Engineer: The target is nitrogen regulatory protein P-II from Alphaproteobacteria: MKFKFITATINISMVDKVEQRLRKIAAPGLSVSNVQGYGAHKNFFQRDLMTTHARLQIYAPENRVAEIVDAIMDAGGTGSEDDGIVAVSSVDAVYRIGDKKEANAEEF

The starting nanobody, numbered sequentially along its chain, is: QLQLVESGGGLVQAGGSMRLSCAASGSIAGKSVGWHRQAPGKQRELVAAIVGGGTLFDDSVKGRFTISRDNTKNTVYLQMNSLKVEDTAVYYCARYPTGDDPKTYWGQGTQVTVSS

Here is the predicted structure of the unmutated complex.
Amino acid sequence: MKFKFITATINISMVDKVEQRLRKIAAPGLSVSNVQGYGAHKNFFQRDLMTTHARLQIYAPENRVAEIVDAIMDAGGTGSEDDGIVAVSSVDAVYRIGDKKEANAEEF
Amino acid sequence: QLQLVESGGGLVQAGGSMRLSCAASGSIAGKSVGWHRQAPGKQRELVAAIVGGGTLFDDSVKGRFTISRDNTKNTVYLQMNSLKVEDTAVYYCARYPTGDDPKTYWGQGTQVTVSS
Repeated sequence: MKFKFITATINISMVDKVEQRLRKIAAPGLSVSNVQGYGAHKNFFQRDLMTTHARLQIYAPENRVAEIVDAIMDAGGTGSEDDGIVAVSSVDAVYRIGDKKEANAEEF
Repeated sequence: QLQLVESGGGLVQAGGSMRLSCAASGSIAGKSVGWHRQAPGKQRELVAAIVGGGTLFDDSVKGRFTISRDNTKNTVYLQMNSLKVEDTAVYYCARYPTGDDPKTYWGQGTQVTVSS
């Protein structure tokens, strides 16, 4: 089974709600950081969007990706353009530092 | 309780096409749905999903498979083109958890066999 990397940039005010929802579905690990930036140019991102958001990062088995993405979008969305984004990326391998072994997607 | 029933599987030659259908016993409008597959001796893997109005595909099927739904028929489709022997598996339909219903519903599966 393959791993996927899920990243989300969400409104910082929604972080608690999204974290609660992810915990309810037993999403595998989660890291959260505050995102600050200055990309005021225009295509898809506004400058203020980059300075007021949280970044979520999740490594997940591919068979759980749709469930996790749906949870983030449902809990973190208000229907507004500044709700942020969710992206899914392929991952070649995941290793556990503590065990010094490649992680098994079934354990997640 | 929601029930999902897959159909449309069978035997097909490599390079061929097949469409799978998943009939739901209740509304799937606005809900995330998808297709997974399990080959003999392997684990179930994601094939394609509809999430929040967008679609996700496993890299192995991108450009060959498409997913769609008909909300009036409560049916999800998987169109499979340019089939390969490696696509041989039992294909399962899923409806993913919602805030109101935290359970994943699975169909019983339909066999797809791709011969060379």

Analyst: Every structure and effect discussed here comes from computational prediction of the interface, and none is measured.

Engineer: What does G30→D/L56→Y/F57→Y do to the nanobody's binding strength?

Analyst: Predicted binding strength decreases. In CDR2, L56 only grazes target V65 and V88, while F57 and CDR1's G30 have no steady partner. The variant cannot be placed reliably on the target, and no single mutation can be blamed.

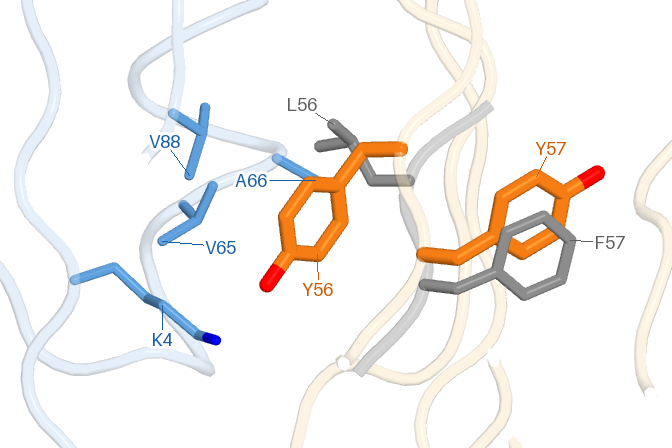
L56→Y and F57→Y are shown with target K4, V65, A66 and V88, with old side chains gray, new ones orange and target residues blue. Throughout, dashed lines are the polar contacts of just the one model drawn; the text counts only contacts that most of the models share.

Engineer: Would you expect L56→Y alone to loosen the hold?

Analyst: Yes, the modelled hold loosens. Leucine's light touch on target V65 and V88 gives way to an uncertain pose, so the contacts offer no clear cause. The starting design stays as the reference.

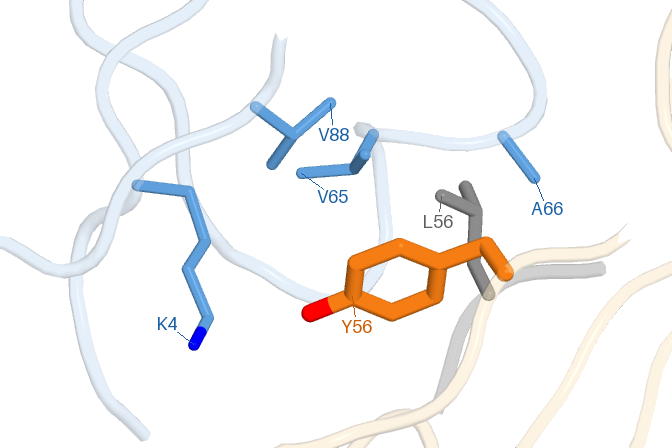
L56→Y is shown with target K4, V65, A66 and V88.

Engineer: Is S32→N favourable or unfavourable for binding?

Analyst: Unfavourable, by prediction. S32 in CDR1 hydrogen-bonds to target D70, and with asparagine no dependable pose emerges. The longer amide may not fit where a short hydroxyl reaches the carboxylate.

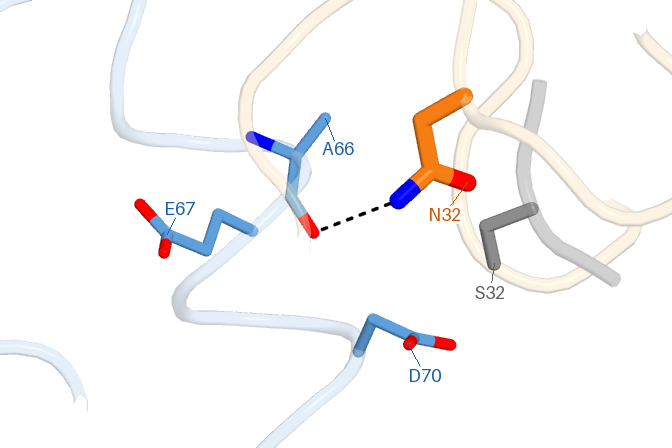
S32→N is shown with target A66, E67 and D70.

Engineer: How does P102→D affect binding strength?

Analyst: Computed binding strength drops. P102 in CDR3 has no steady target contact, and the variant's placement is uncertain, so contacts do not explain the loss.

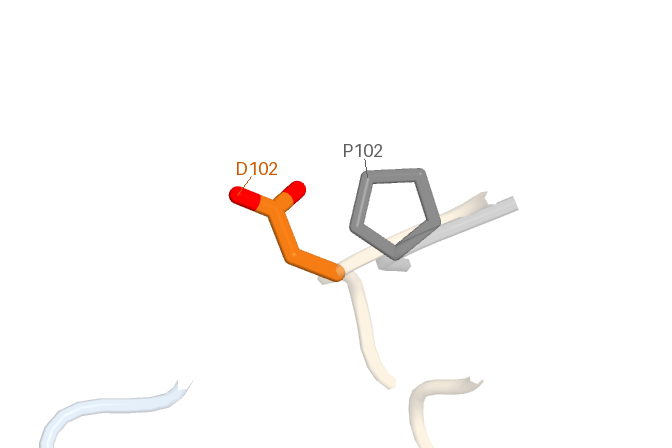
P102→D is shown, with no target residue close enough to draw.

Engineer: Should D58→T/T98→S/P102→G loosen the hold?

Analyst: No, it is predicted to tighten it greatly, and this becomes the reference. D58 in CDR2 forms a salt bridge with target K2 but sits near the like charge of target E62. Threonine hydrogen-bonds to E62 instead, plausibly relieving repulsion. In CDR3, two positions without steady contacts come within reach: S98 brushes target R21, and G102 brushes target K24 and I25.

The pose also shifts. The binder's R44 gains a backbone hydrogen bond to target N63, its L56 settles against target A66, and its P97 meets target I25. The credit cannot be divided among the three mutations.

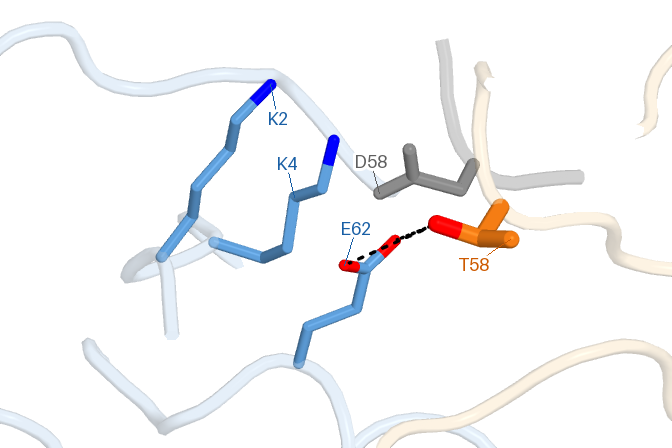
D58→T is shown with target K2, K4 and E62.

Engineer: Does S32→N/Y96→W/G99→S favour or disfavour binding?

Analyst: It strongly disfavours predicted binding. In the reference, S32 hydrogen-bonds to target D70, Y96 in CDR3 rests on target A66 and E67, and G99 makes a backbone hydrogen bond to target R21. With all three altered, no credible pose remains.

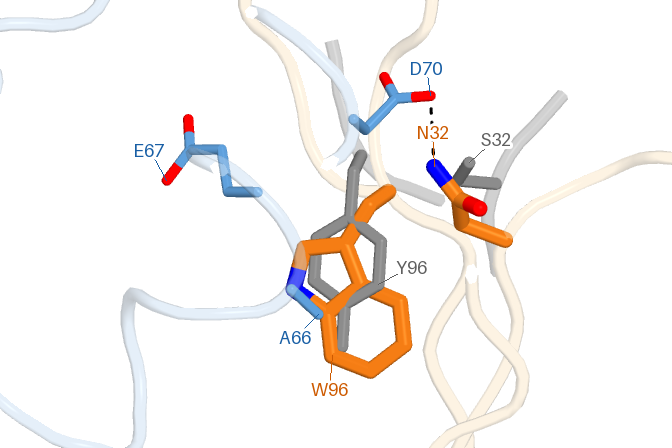
Y96→W and S32→N are shown with target A66, E67 and D70.

Engineer: What is the impact of V51→I/Y96→N/D100→E?

Analyst: Predicted binding strength falls sharply, with no settled pose. V51 in CDR2 lies against target A66, V69 and D70, while D100 in CDR3 only skims target R21 and K24. Isoleucine may crowd the helix, or asparagine may forfeit Y96's packing, but neither change is isolated.

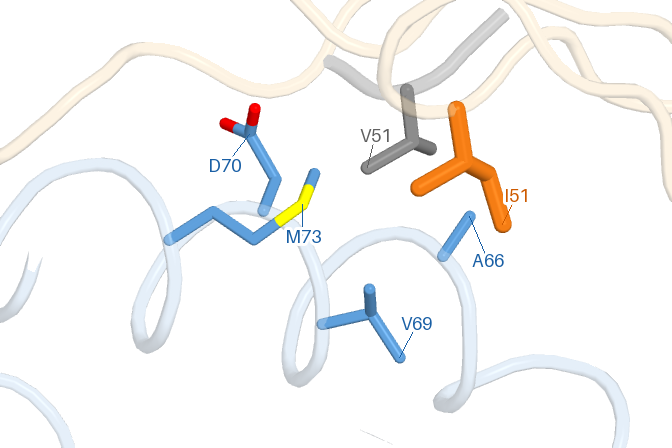
V51→I is shown with target A66, V69, D70 and M73.

Engineer: Would G99→D weaken the grip?

Analyst: Yes, the modelled grip weakens. Glycine's backbone hydrogen bond to target R21 is replaced by a salt bridge to R21 and a backbone bond to target K24. However, the aspartate also lands near target D74, and that repulsion may outweigh the gains.

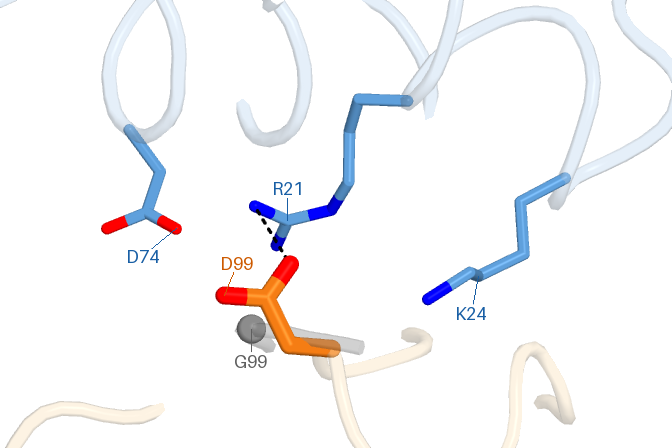
G99→D is shown with target R21, K24 and D74.

Engineer: Is A49→V favourable or unfavourable?

Analyst: Highly unfavourable for computed binding. A49 in CDR2 just reaches target A66, and the valine variant has no reliable placement. There may be too little room for a branched side chain.

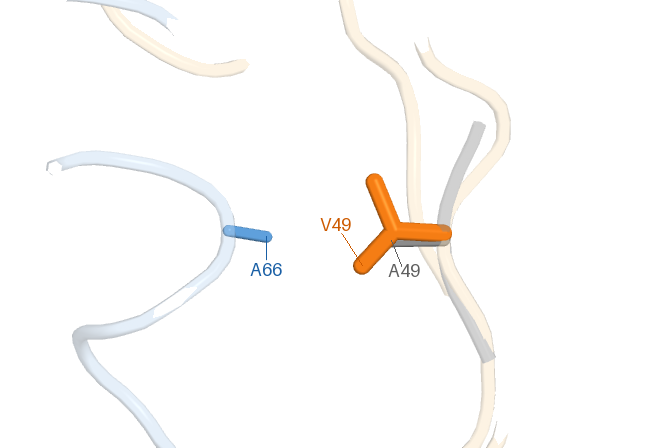
A49→V is laid onto the reference pose beside target A66.

Engineer: How does binding strength respond to D100→P?

Analyst: It is predicted to decrease. Aspartate skims target R21 and K24, whereas proline makes a backbone hydrogen bond to K24, and binder D59 gains a salt bridge with target K2. These apparent gains do not explain the decline.

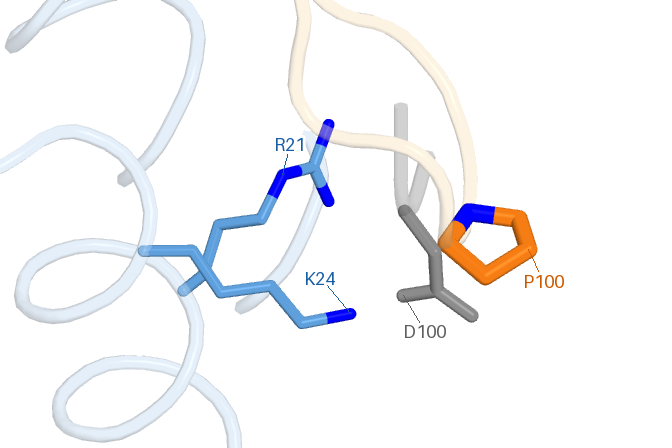
D100→P is shown with target R21 and K24.

Engineer: Would you expect L56→V to loosen the hold?

Analyst: Yes, the predicted hold is far looser. L56 rests against target A66 in this reference, and valine leaves the pose unresolved. Its shorter side chain may fail to reach the helix.

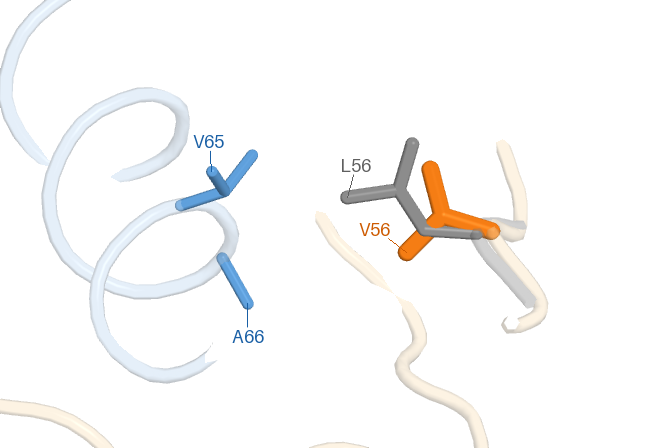
L56→V is laid onto the reference pose beside target V65 and A66.

Engineer: Does S32→Y/T58→Y/P97→K help or hurt binding?

Analyst: It hurts modelled binding badly, leaving no trustworthy pose. Bulky rings replace the small side chains that hydrogen-bond to target D70 and E62, and lysine replaces a proline nestled against target I25 and E67. Any of these could contribute.

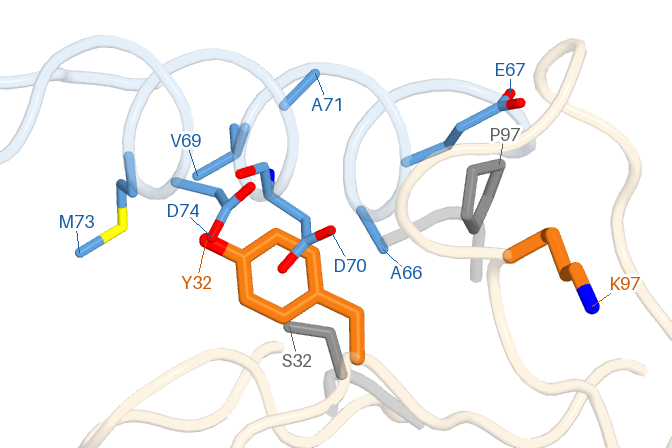
P97→K and S32→Y are laid onto the reference pose with target residues including E67, D70 and D74.

Engineer: What does Y96→W alone do to binding strength?

Analyst: Expected binding strength decreases steeply. Tyrosine lies on target A66 and E67, while tryptophan yields no convincing pose. The larger double ring probably fits poorly against this helix.

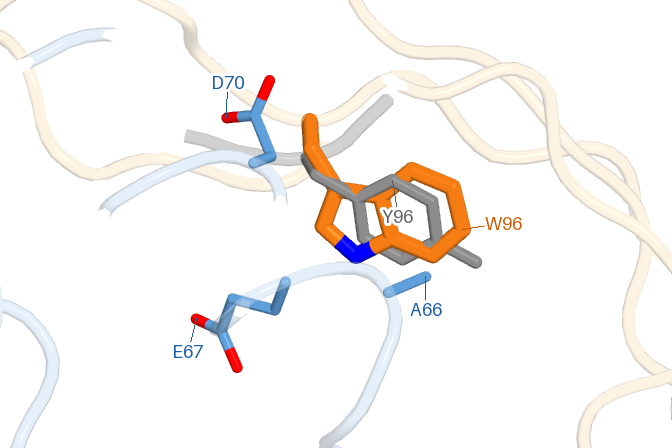
Y96→W is shown with target A66, E67 and D70.

Engineer: Would F57→Y/T58→D/G102→D loosen the hold?

Analyst: Yes, the computed hold loosens greatly, and the placement becomes uncertain. F57 has no steady partner and G102 only brushes target K24 and I25, but T58 hydrogen-bonds to target E62. Restoring aspartate there may revive the repulsion, though the other mutations could matter too.

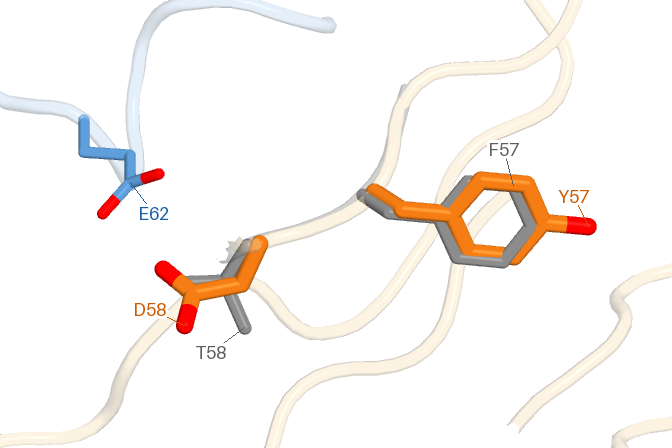
T58→D and F57→Y are laid onto the reference pose beside target E62.

Engineer: Is S32→R favourable or unfavourable?

Analyst: Very unfavourable, by prediction. Serine sits against target D70 and hydrogen-bonds to it, while arginine gives no dependable pose despite its complementary charge. Together with the asparagine result, this suggests that small size matters here.

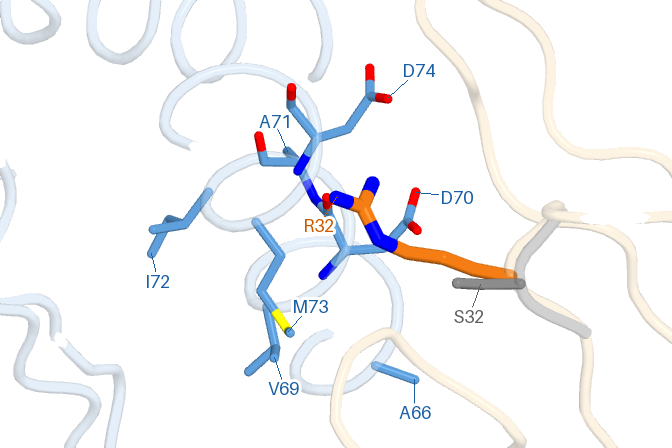
S32→R is laid onto the reference pose with target residues including D70, M73 and D74.

Engineer: What is the impact of Y96→T/G99→N/T104→V?

Analyst: Predicted binding strength is about the same, so the reference stays. T96 keeps tyrosine's packing on target A66 and E67 and adds packing and a hydrogen bond with target D70. N99 lies against target R21 and hydrogen-bonds to it, replacing glycine's backbone bond. V104 in CDR3 turns a light touch on target E67 into packing.

Elsewhere, binder K31 gains a salt bridge with target D74, binder L46 meets target N63, and binder L56 moves from target A66 to V65. But the binder's V51 and P97 lose their packing on target D70 and I25 respectively, so gains and losses may cancel.

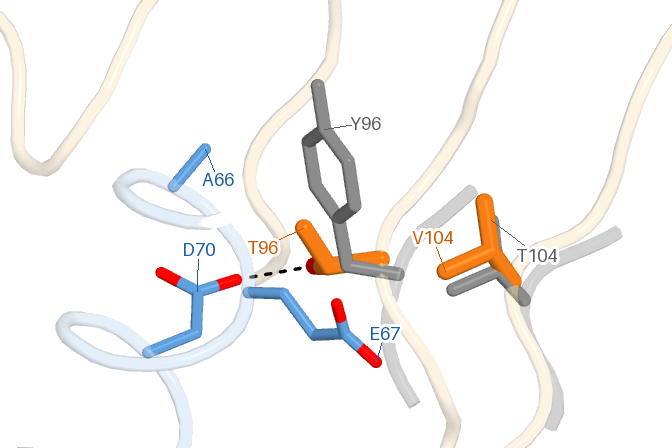
Y96→T and T104→V are shown with target A66, E67 and D70.

Engineer: Would you expect L56→Y to loosen the current reference's hold?

Analyst: No, it tightens the predicted hold, and this becomes the reference. Where leucine rests on target A66, tyrosine lies against target E62 and V65 and hydrogen-bonds to E62. The binder's framework L46 picks up target A66. The same mutation hurts the starting design, so the pose shift accompanying D58→T/T98→S/P102→G may be what lets the ring fit.

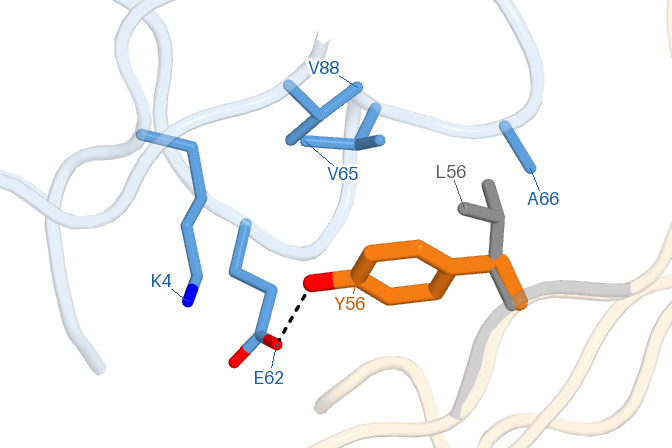
L56→Y is shown with target K4, E62, V65, A66 and V88.

Engineer: Is G30→D/G53→K/P97→H favourable or unfavourable?

Analyst: Favourable for modelled binding, and all three are carried forward. Positions 30 in CDR1 and 53 in CDR2 have no steady target contact before or after. H97 gives up proline's packing on target I25 and E67 and only grazes target D70. However, binder Y96 now packs against D70 and binder S98 hydrogen-bonds to it. The benefit may come from CDR3 rearranging, though no one mutation can be credited.

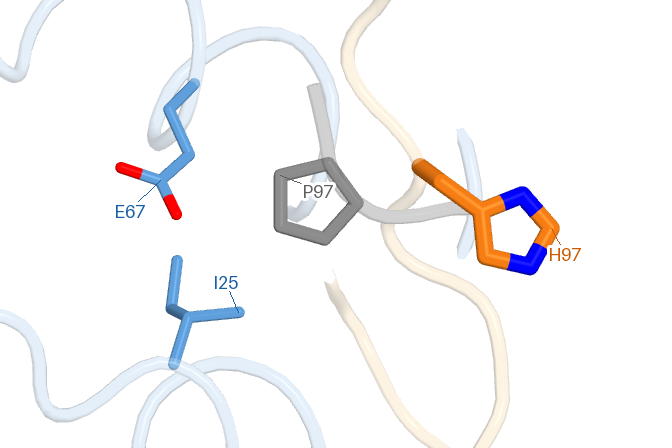
P97→H is shown with target I25 and E67.

Engineer: Which design is best overall?

Analyst: The one carrying G30→D/G53→K/L56→Y/D58→T/P97→H/T98→S/P102→G, which has a confidently modelled interface and is predicted to bind far better than the start: QLQLVESGGGLVQAGGSMRLSCAASGSIADKSVGWHRQAPGKQRELVAAIVGKGTYFTDSVKGRFTISRDNTKNTVYLQMNSLKVEDTAVYYCARYHSGDDGKTYWGQGTQVTVSS

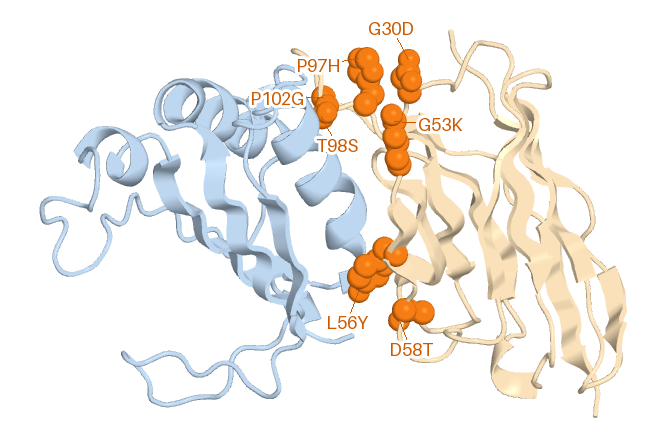
The whole final complex shows the target in pale blue and the binder in pale orange, with side chains that differ from the start as orange spheres.

Engineer: What does this target want from a binder?

Analyst: The predictions favour neutral hydrogen-bond donors for the target's acidic E62 and D70, with close packing on the helix between them. The binder's T58 and Y56 serve E62, although the tyrosine helps only in the shifted pose. Its small S32 and S98 serve D70. Binder V51, Y96 and L46 cover the area around target A66. At the edges, CDR3 makes backbone hydrogen bonds to target R21 and K24, framework Q43 lies against target M1 and E106, and framework R44 makes a backbone bond to target N63.

The predictions argue against larger side chains at binder positions 32 and 49, valine at 56, and tryptophan at 96, where threonine is tolerated in combination. They also suggest keeping aspartate away from target E62 and D74, even where it offers a salt bridge to a neighbouring residue.